The target was a bacterial CdiA-CT RNase A domain-containing protein from unclassified Cyanobacteriota, possibly represented here by a single domain.

Target sequence: MDTTYSKGEPLHRVLQKEICVSPIQINNVPANHRGFEMLTHLHQFLAQRVRFFVFLSSMPILGFAVSQPTFAQCIPANFPPNWLQAQEQAGGHTIARHVGWTNQQLVNRLTNSPQISNASTYTNLQSATTTIPAALSSHRNNLNNWASNPNVPVGATRAVDYSVGQVVGRVAFRQPTLKNIRNSTNLRAVVRKISTTGECLLLTSYPTLNEY

Starting minibinder sequence: MEEKFNSAIERFFNNDGLEDIVAKFKKKGGEINLLTFIDKIEKYLLSILPDYREAVKKAIKRLRKIVEKKKPDVSIKEFYKLIDKFLEEYFNY

Computed backbone of the complex, before any changes:
């Protein structure tokens, strides 16, 4: 399932089995020299605590085992209990908007937000906390490489898709009626790069009907 | 058909293509001219999604409406905030 190198399969290629849209994005294009680089200064300072020609004394000032920031901080190797709740507290919207909604609440969302084409929900919190980590783990290398790329600006987002193989929630559509609600076995997760060292936030995640 | 288009365009705006356009066309100094940039995005999407011309125009019309009262030049951070608003208003966020 890992066709998604750093940015994953380009939209062009997904659509070209239907509609083809390339290119493959293998370049880490330097995009942001401005505005977002000030966070880098703080991290550079921490990484460079030592370096001295004045190292005339013995080694006791060497609390300087310099720890380089690791580049793989976007998706953790292990997901702690309550990881999803921590994402929500830090600014994500998955639980508030996409967990445990009733069919009537999905219909109400479609009614109140005429611009969206569907509304969806994980069955419950356990469904979300079980399946979102699996989706992110299946894309871990792609997401970590993307977020550690210094040319990806802080604030950028990346979406990944995942087929779970079992029902995770429901999707309500406007057509043919607002009561067109279908079970879903797929999900999308959207992460945001939140630091120059490659840390991420789960911005949102929701069930989908197709893996793209 | 609509779901496939929505997924593709959503992934584009979640930087599955957008970041390359930002890198190529931002001005020196790291700012983006909003109207010029949206025109470039629209032209690109129309060229690669010819069977979805009306759907592309609808999505871009919504994006233009979101930016219509903003300053013409914005920082990258402000630009991505506008994209986040577009994604929330147009998609299932």
């Amino acid at each position: 399932m890992d066709t998604t190198y750093s940015k994953g399969e380009p939209l062009h290629r997904v659509l070209q089995k239907e509609i083809c849209v390339s290119p493959i994005q293998i370049n880490n294009v330097p995009a942001n020299h401005r505005g977002f680089e000030m966070l880098t200064h703080l991290h550079q300072f921490l990484a460079q605590r030592v370096r001295f020609f004045v190292f005339l004394s013995s080694m006791p000032i060497l609390g300087f085992a310099v720890s380089q920031p690791t580049f793989a901080q976007c998706i953790p190797a292990n997901f702690p209990p309550n990881w999803l709740q921590a994402q929500e507290q830090a600014g994500g919207h998955t639980i508030a908007r996409h967990v445990g909604w009733t069919n009537q609440q999905l219909v109400n969302r479609l009614t109140n937000s005429p611009q969206i084409s569907n509304a969806s929900t994980y069955t419950n919190l356990q469904s979300a906390t079980t399946t979102i980590p699996a989706a992110l783990s299946s894309h871990r290398n792609n997401l970590n490489n993307w977020a550690s790329n210094p040319n990806v600006p802080v604030g950028a987002t990346r979406a990944v898709d995942y087929s779970v193989g079992q029902v995770v929630g429901r999707v309500a559509f406007r057509q043919p009626t607002l009561k067109n609600i279908r079970n879903s076995t797929n999900l999308r997760a959207v992460v945001r790069k939140i630091s120059t060292t490659g840390e991420c936030l789960l911005l949102t995640s929701y069930p989908t009907l197709n893996e793209y | 058909m609509e779901e496939k288009f929505n997924s593709a365009i959503e992934r584009f705006f979640n930087n599955d293509g957008l970041e390359d356009i930002v890198a190529k066309f931002k001005k020196k100094g790291g700012e983006i001219n909003l109207l010029t940039f949206i025109d470039k995005i629209e032209k690109y999407l129309l060229s690669i999604l010819p069977d979805y011309r009306e759907a592309v125009k609808k999505a871009i019309k919504r994006l233009r409406k979101i930016v219509e009262k903003k300053k013409p030049d914005v920082s990258i951070k402000e630009f991505y905030k506008l994209i986040d608003k577009f994604l929330e208003e147009y998609f299932n966020y």

All structures and effects on binding were predicted by computation, and none was measured.

The first variant carried N92→W, in the binder's C-terminal tail. The asparagine had hydrogen-bonded to the target's N118 and S120, and through its backbone to H98, while resting against N118, A119 and Y206. After this substitution, predicted affinity fell below that of the starting design, which was kept. The variant could not be placed reliably on the target. An indole was probably a poor replacement for a small amide in such polar surroundings.

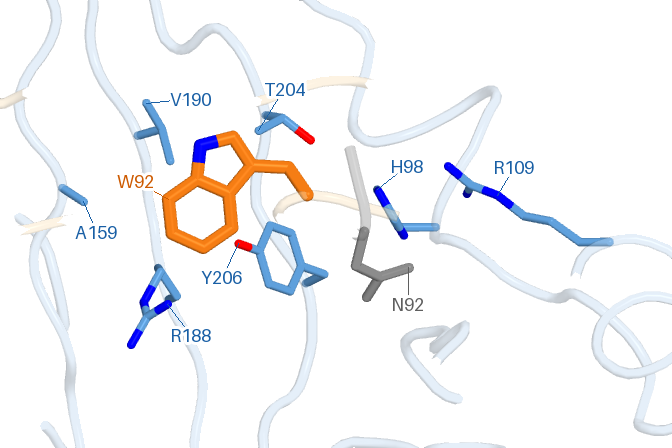
N92→W is shown near the target's H98, R109 and Y206, with the old side chain gray, the new one orange and target residues blue. Only one of the repeated predictions is pictured each time, with dashes for its possible hydrogen bonds; a bond that most other predictions lack is treated as absent in the text.

F12→L altered a residue in the binder's first helix that had no persistent contact with the target. The prediction pointed to a loss of affinity, and the phenylalanine stayed. No dependable bound arrangement emerged, and the contacts did not explain why.

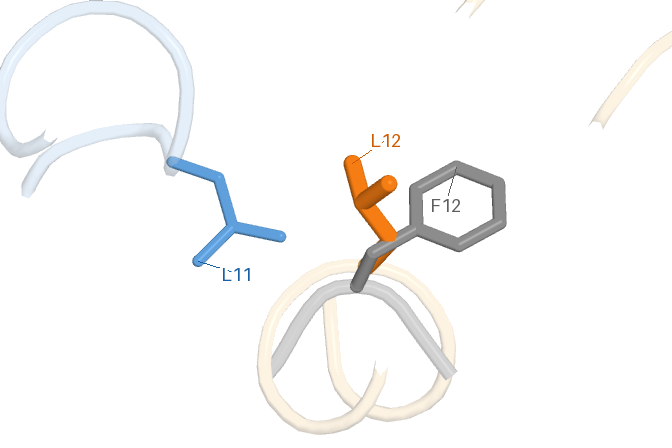
F12→L is shown with the target's L11.

Y93→G removed the binder's terminal side chain, which had lain against the target's V190, T204 and Y206 while its backbone bonded to R109. Compared with the starting design, the variant showed a gain in predicted affinity and became the best design so far. The binder shifted, the glycine backbone hydrogen-bonded to the target's H98 and T204, and binder N92 took over the bonding to R109. Binder E10 and N14 gave up some contact with the target's R188 and R158, respectively. Without the ring, the flexible chain end could apparently settle among polar partners, which seemed to outweigh the lost packing.

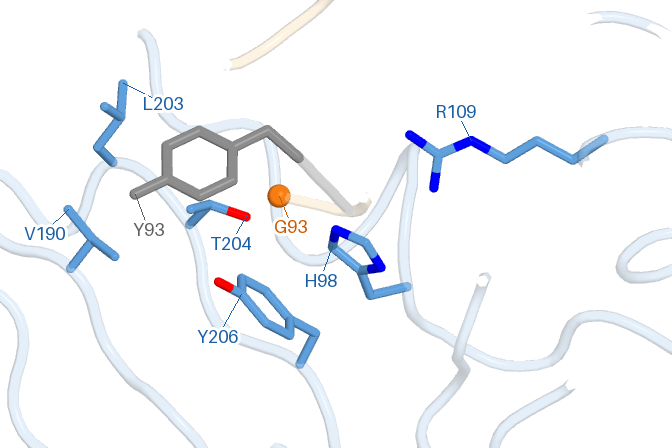
Y93→G is shown with the target's H98, R109, V190, T204 and Y206.

S7→Q lengthened a first-helix residue that had hydrogen-bonded to the target's R188 through both side chain and backbone and had touched Y212. Modelled binding was much weaker than for the best design so far, and the substitution was dropped. The variant had no well-defined position on the target. Glutamine can also form hydrogen bonds, but its longer reach may not have fitted where the arginine came so close to the helix.

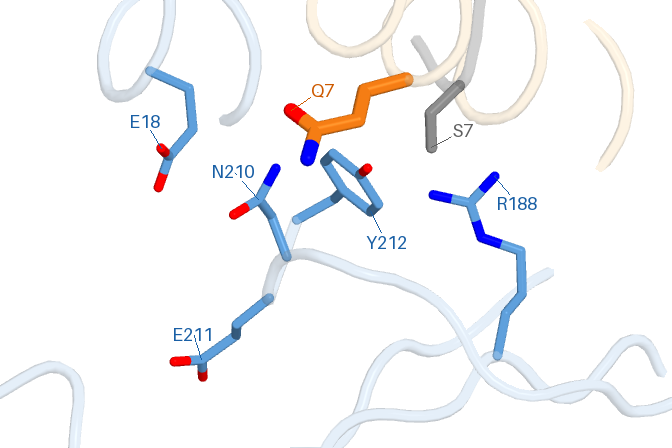
S7→Q is shown with the target's E18, R188 and Y212.

D16→P replaced an aspartate in the binder's second helix that had leaned on the target's R158 and formed a salt bridge with it. Carrying the proline, the complex appeared far less stable in the prediction, so the aspartate remained. No trustworthy complex was obtained. Proline removed the charge and also restricted the backbone, and either effect could have been responsible.

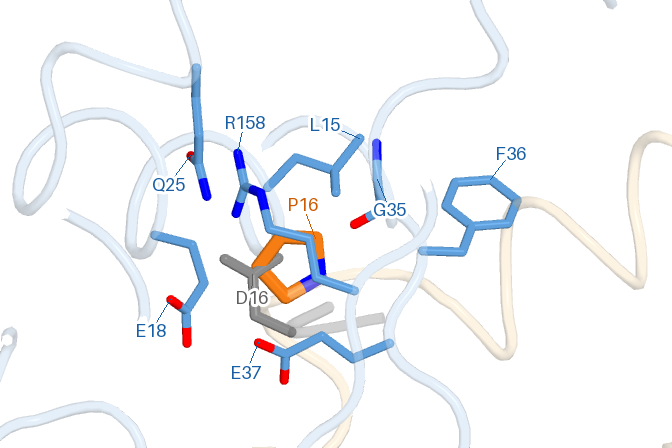
D16→P is shown with the target's E18, Q25 and R158.

The next variant combined E10→R/I48→V/E88→D. In the first helix, E10 had formed a salt bridge with the target's R188 and a hydrogen bond with Y206. In the third, I48 had grazed the target's H12 and L15, and in the fifth, E88 had paired with R97. These substitutions brought a large loss of predicted affinity, and none was kept. The binder's placement became uncertain. An arginine facing R188 could have been repelled, and a shorter acid might have fallen short of R97, but the effects could not be separated.

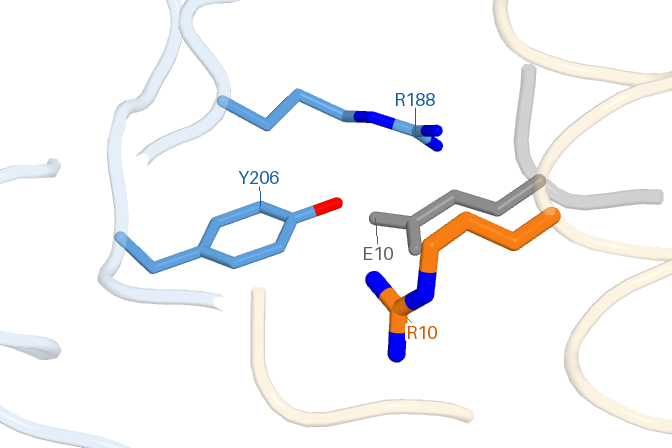
E10→R is shown with the target's R188 and Y206.

D16→L/Y52→F/Y90→L changed the aspartate paired with the target's R158, a loop tyrosine touching the target's I19, and a fifth-helix tyrosine lying against Q115. The calculation signalled a steep drop in affinity, and the set was discarded. It yielded no credible binding geometry. Leucine, like proline before it, could not offer R158 a negative charge, although the tyrosine substitutions may have mattered as much.

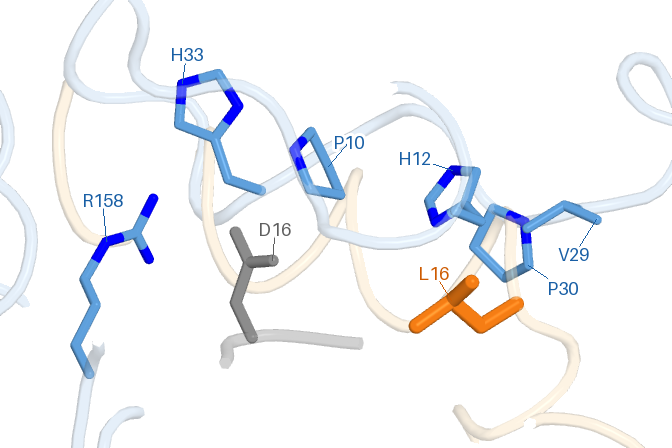
D16→L is shown with the target's H12, H33 and R158.

E3→Y lay near the start of the first helix, where the glutamate had hydrogen-bonded to the target's S117 and N118 and touched F173. Relative to the best design so far, the variant showed a large gain in predicted affinity and took its place. The tyrosine nestled against the target's N118, F173 and L209 and hydrogen-bonded to the L209 backbone. As the binder repositioned, its E19 came to rest on the target's W146, while its S7 and E88 lost packing with Y212 and R97, respectively. Tyrosine plausibly suited this patch because its ring could cover nonpolar side chains while its hydroxyl found a polar partner.

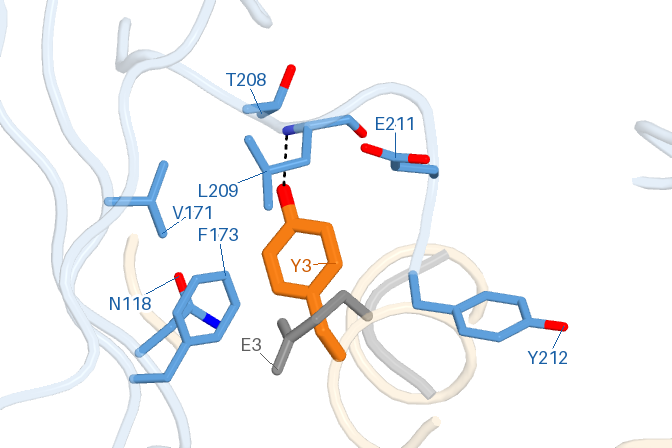
E3→Y is shown with the target's N118, V171, F173 and L209.

In K24→A/K61→P/Y80→D, the lysines, in the second and fourth helices, had made no lasting contact with the target, whereas Y80 in the fifth had rested on the target's P153. Binding was computed to be much weaker, and the variant was set aside. Its bound orientation could not be established. A proline within a helix may have disturbed the fold, and aspartate would be a poor cover for P153, but neither was tested alone.

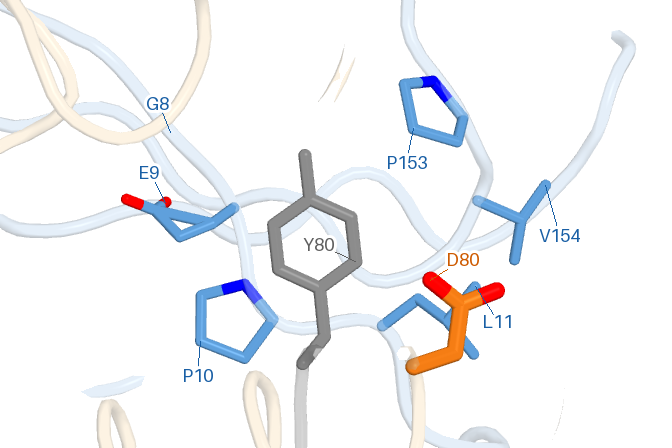
Y80→D is shown with the target's L11, P153 and V154.

K4→E/N6→D/K77→E made the binder more acidic. In the first helix, K4 had only brushed the target's Y212 and N6 had hydrogen-bonded to S117, while K77 in the fifth had no regular partner. With these substitutions the modelled complex appeared more stable, and all were carried forward. E4 lightly touched the target's L11, N210 and Y212, D6 kept the bond to S117, and E77 remained free. The binder moved, bringing its A8 against the target's L11, its N14 against A159 and its E89 backbone into a bond with Q115. Extra negative charge may have complemented the arginine-rich binding surface, but no new salt bridge appeared and no single substitution could be credited.

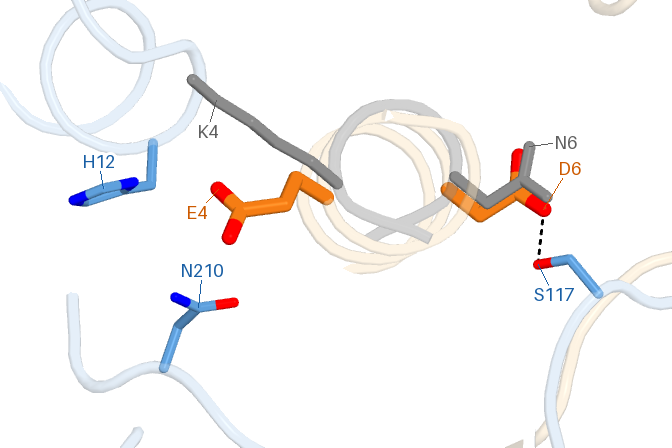
K4→E and N6→D are shown with the target's H12, S117 and N210.

K40→L changed a third-helix residue with no sustained target contact. Predicted affinity stayed about level with the best design so far, which was retained. The leucine found no partner either. Elsewhere, binder N14 and D51 picked up contacts with the target's T157 and Y5, and binder R62 lost a bond to the Q115 backbone. The position seemed to lie outside the working interface.

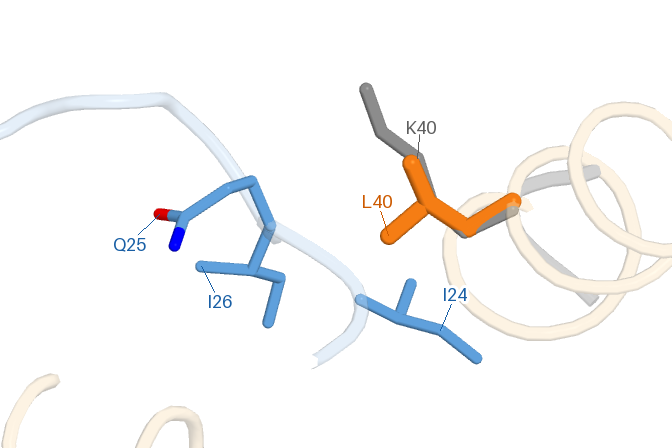
K40→L is shown with the target's I24, Q25 and I26.

E89→K reversed the charge of a fifth-helix residue whose backbone had bonded to the target's Q115. The prediction indicated reduced affinity, so the glutamate was kept. The backbone bond survived, but the binder shifted and its F12 lost a contact it had by then made with the target's L15. Positive charge near a basic surface was a possible cause, though the local contacts offered no explanation.

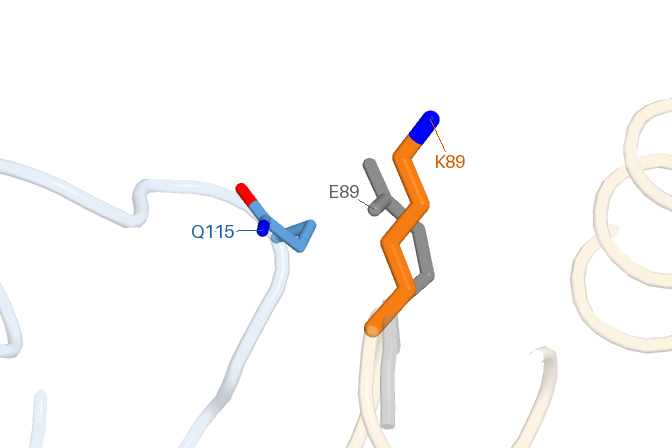
E89→K is shown with the target's Q115.

D51→N neutralized a loop residue that had only skimmed the target's K7. Against the best design so far, the variant showed essentially no change in predicted affinity and was not adopted. The asparagine had no consistent contact, and a shift of the binder let its F91 backbone bond to the target's R109. The marginal contact with K7 had probably contributed little.

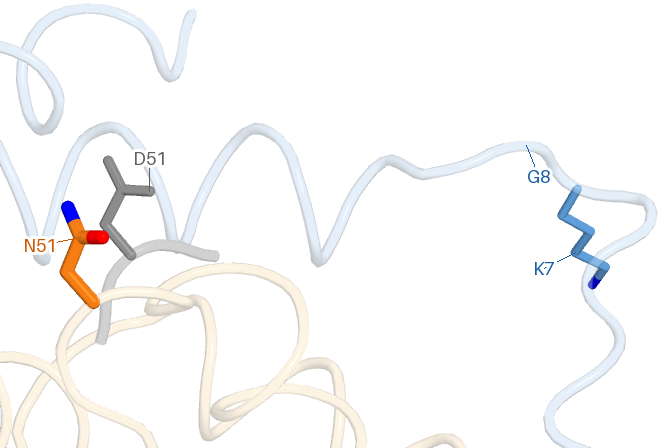
D51→N is shown with the target's K7 and G8.

E10→W put a large ring in place of the glutamate, which at this stage hydrogen-bonded to the target's Y206. Binding was expected to be far weaker, and the glutamate stayed. The tryptophan reached the target's V190, but the bond to Y206 vanished and the binder was displaced. Its R11 and E88 gained contacts with the target's Y212 and R97, while its S7 lost the backbone bond to R188 and its A8 and F12 left the target's L11 and L15. The added bulk seemed to unseat the first helix, consistent with the earlier variant that included arginine here.

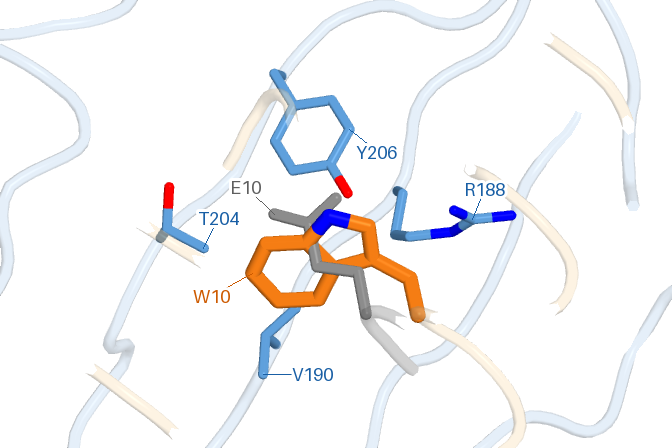
E10→W is shown with the target's R188, V190, T204 and Y206.

N15→S shortened a residue in the loop after the first helix, where the asparagine had made only glancing contact with the target's T157. Carrying serine, the complex was predicted to be more stable, and this became the best design so far. The serine sat against the target's I19, neighboring binder N14 closed onto T157 and R158, and the binder's E88 backbone bonded to R97, although its Y80 left P153. The smaller side chain probably let the loop lie closer to the target's strand.

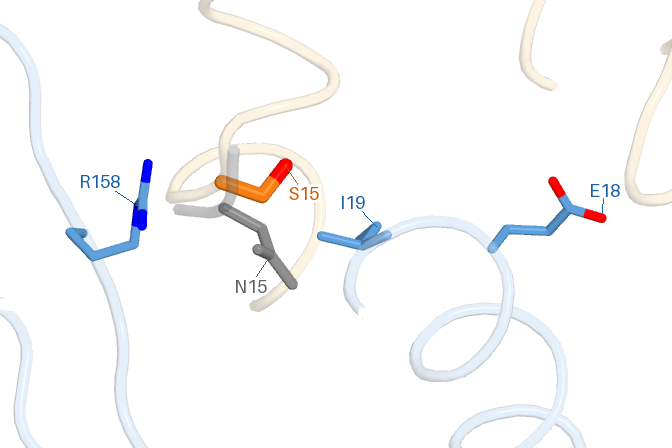
N15→S is shown with the target's E18, I19 and R158.

E2→M changed a residue at the binder's N-terminal end that had rested against the target's S117. After the substitution, computed affinity was roughly unchanged, and it was not retained. Methionine made the same contact, suggesting that this edge position did not depend on charge.

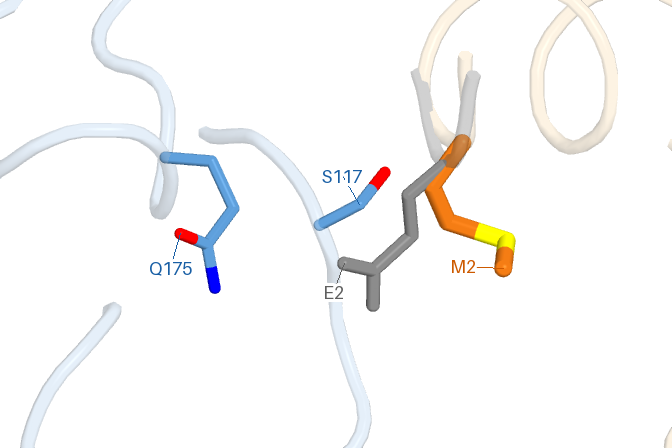
E2→M is shown with the target's S117 and Q175.

N92→L returned to the tail. The asparagine now hydrogen-bonded to the target's R109 and S120, used its backbone to bond to R97, H98 and R109, and lay against N118 and A119. The model suggested a loss of affinity, and the asparagine was kept. Leucine fitted against the target's N118, A119 and Y206 but made none of those hydrogen bonds, and binder E88 traded its backbone bond to R97 for packing and a salt bridge. Since both leucine and tryptophan fared worse, the site appeared to need the polar amide more than nonpolar surface.

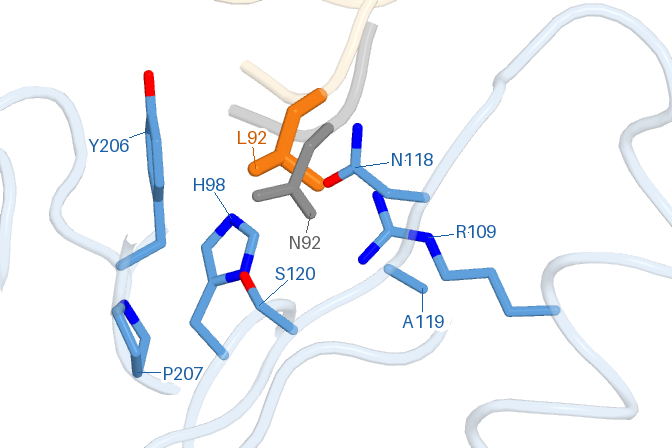
N92→L is shown with the target's H98, R109, N118, A119, S120 and Y206.

The best design overall carried E3→Y/K4→E/N6→D/N15→S/K77→E/Y93→G. It was predicted to bind far better than the starting design, with a confidently modelled interface.

Final sequence: MEYEFDSAIERFFNSDGLEDIVAKFKKKGGEINLLTFIDKIEKYLLSILPDYREAVKKAIKRLRKIVEKKKPDVSIEEFYKLIDKFLEEYFNG

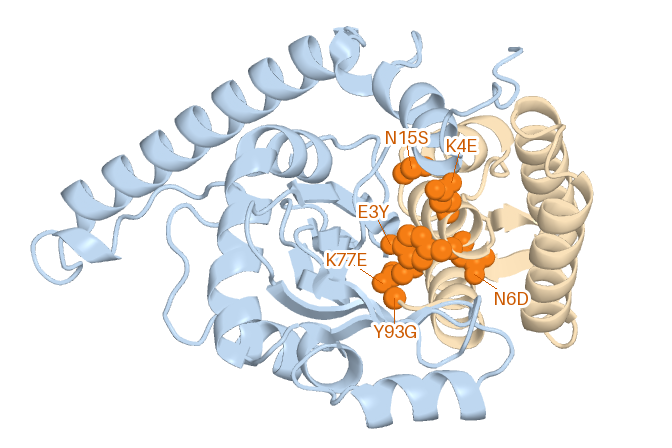
The whole final complex is shown with the target pale blue, the binder pale orange and the side chains that differ from the start as orange spheres.

The predictions favored a binder anchored by its first helix, the following loop and its tail. Along that helix they favored tyrosine at position 3 against the target's F173 and L209, a small serine at 7 for R188, and glutamate at 10 for Y206. In the loop, N14 lay along the target's T157 to A159, helped by a small residue at 15. In the tail, asparagine at 92 and glycine at 93 served the polar site around the target's H98, R109, S120 and T204.

Acidic side chains appeared to suit the target's arginines. Binder E19 and D84 paired with R158 and R192, though neither was varied, and D16 was best left in place despite having no steady contact in the final model. Binder positions 2, 40 and 51 tolerated the changes tried. The predictions argued against larger side chains at 7, 10 and 93, nonpolar ones at 92, leucine at 12, proline at 16 and positive charge at 89.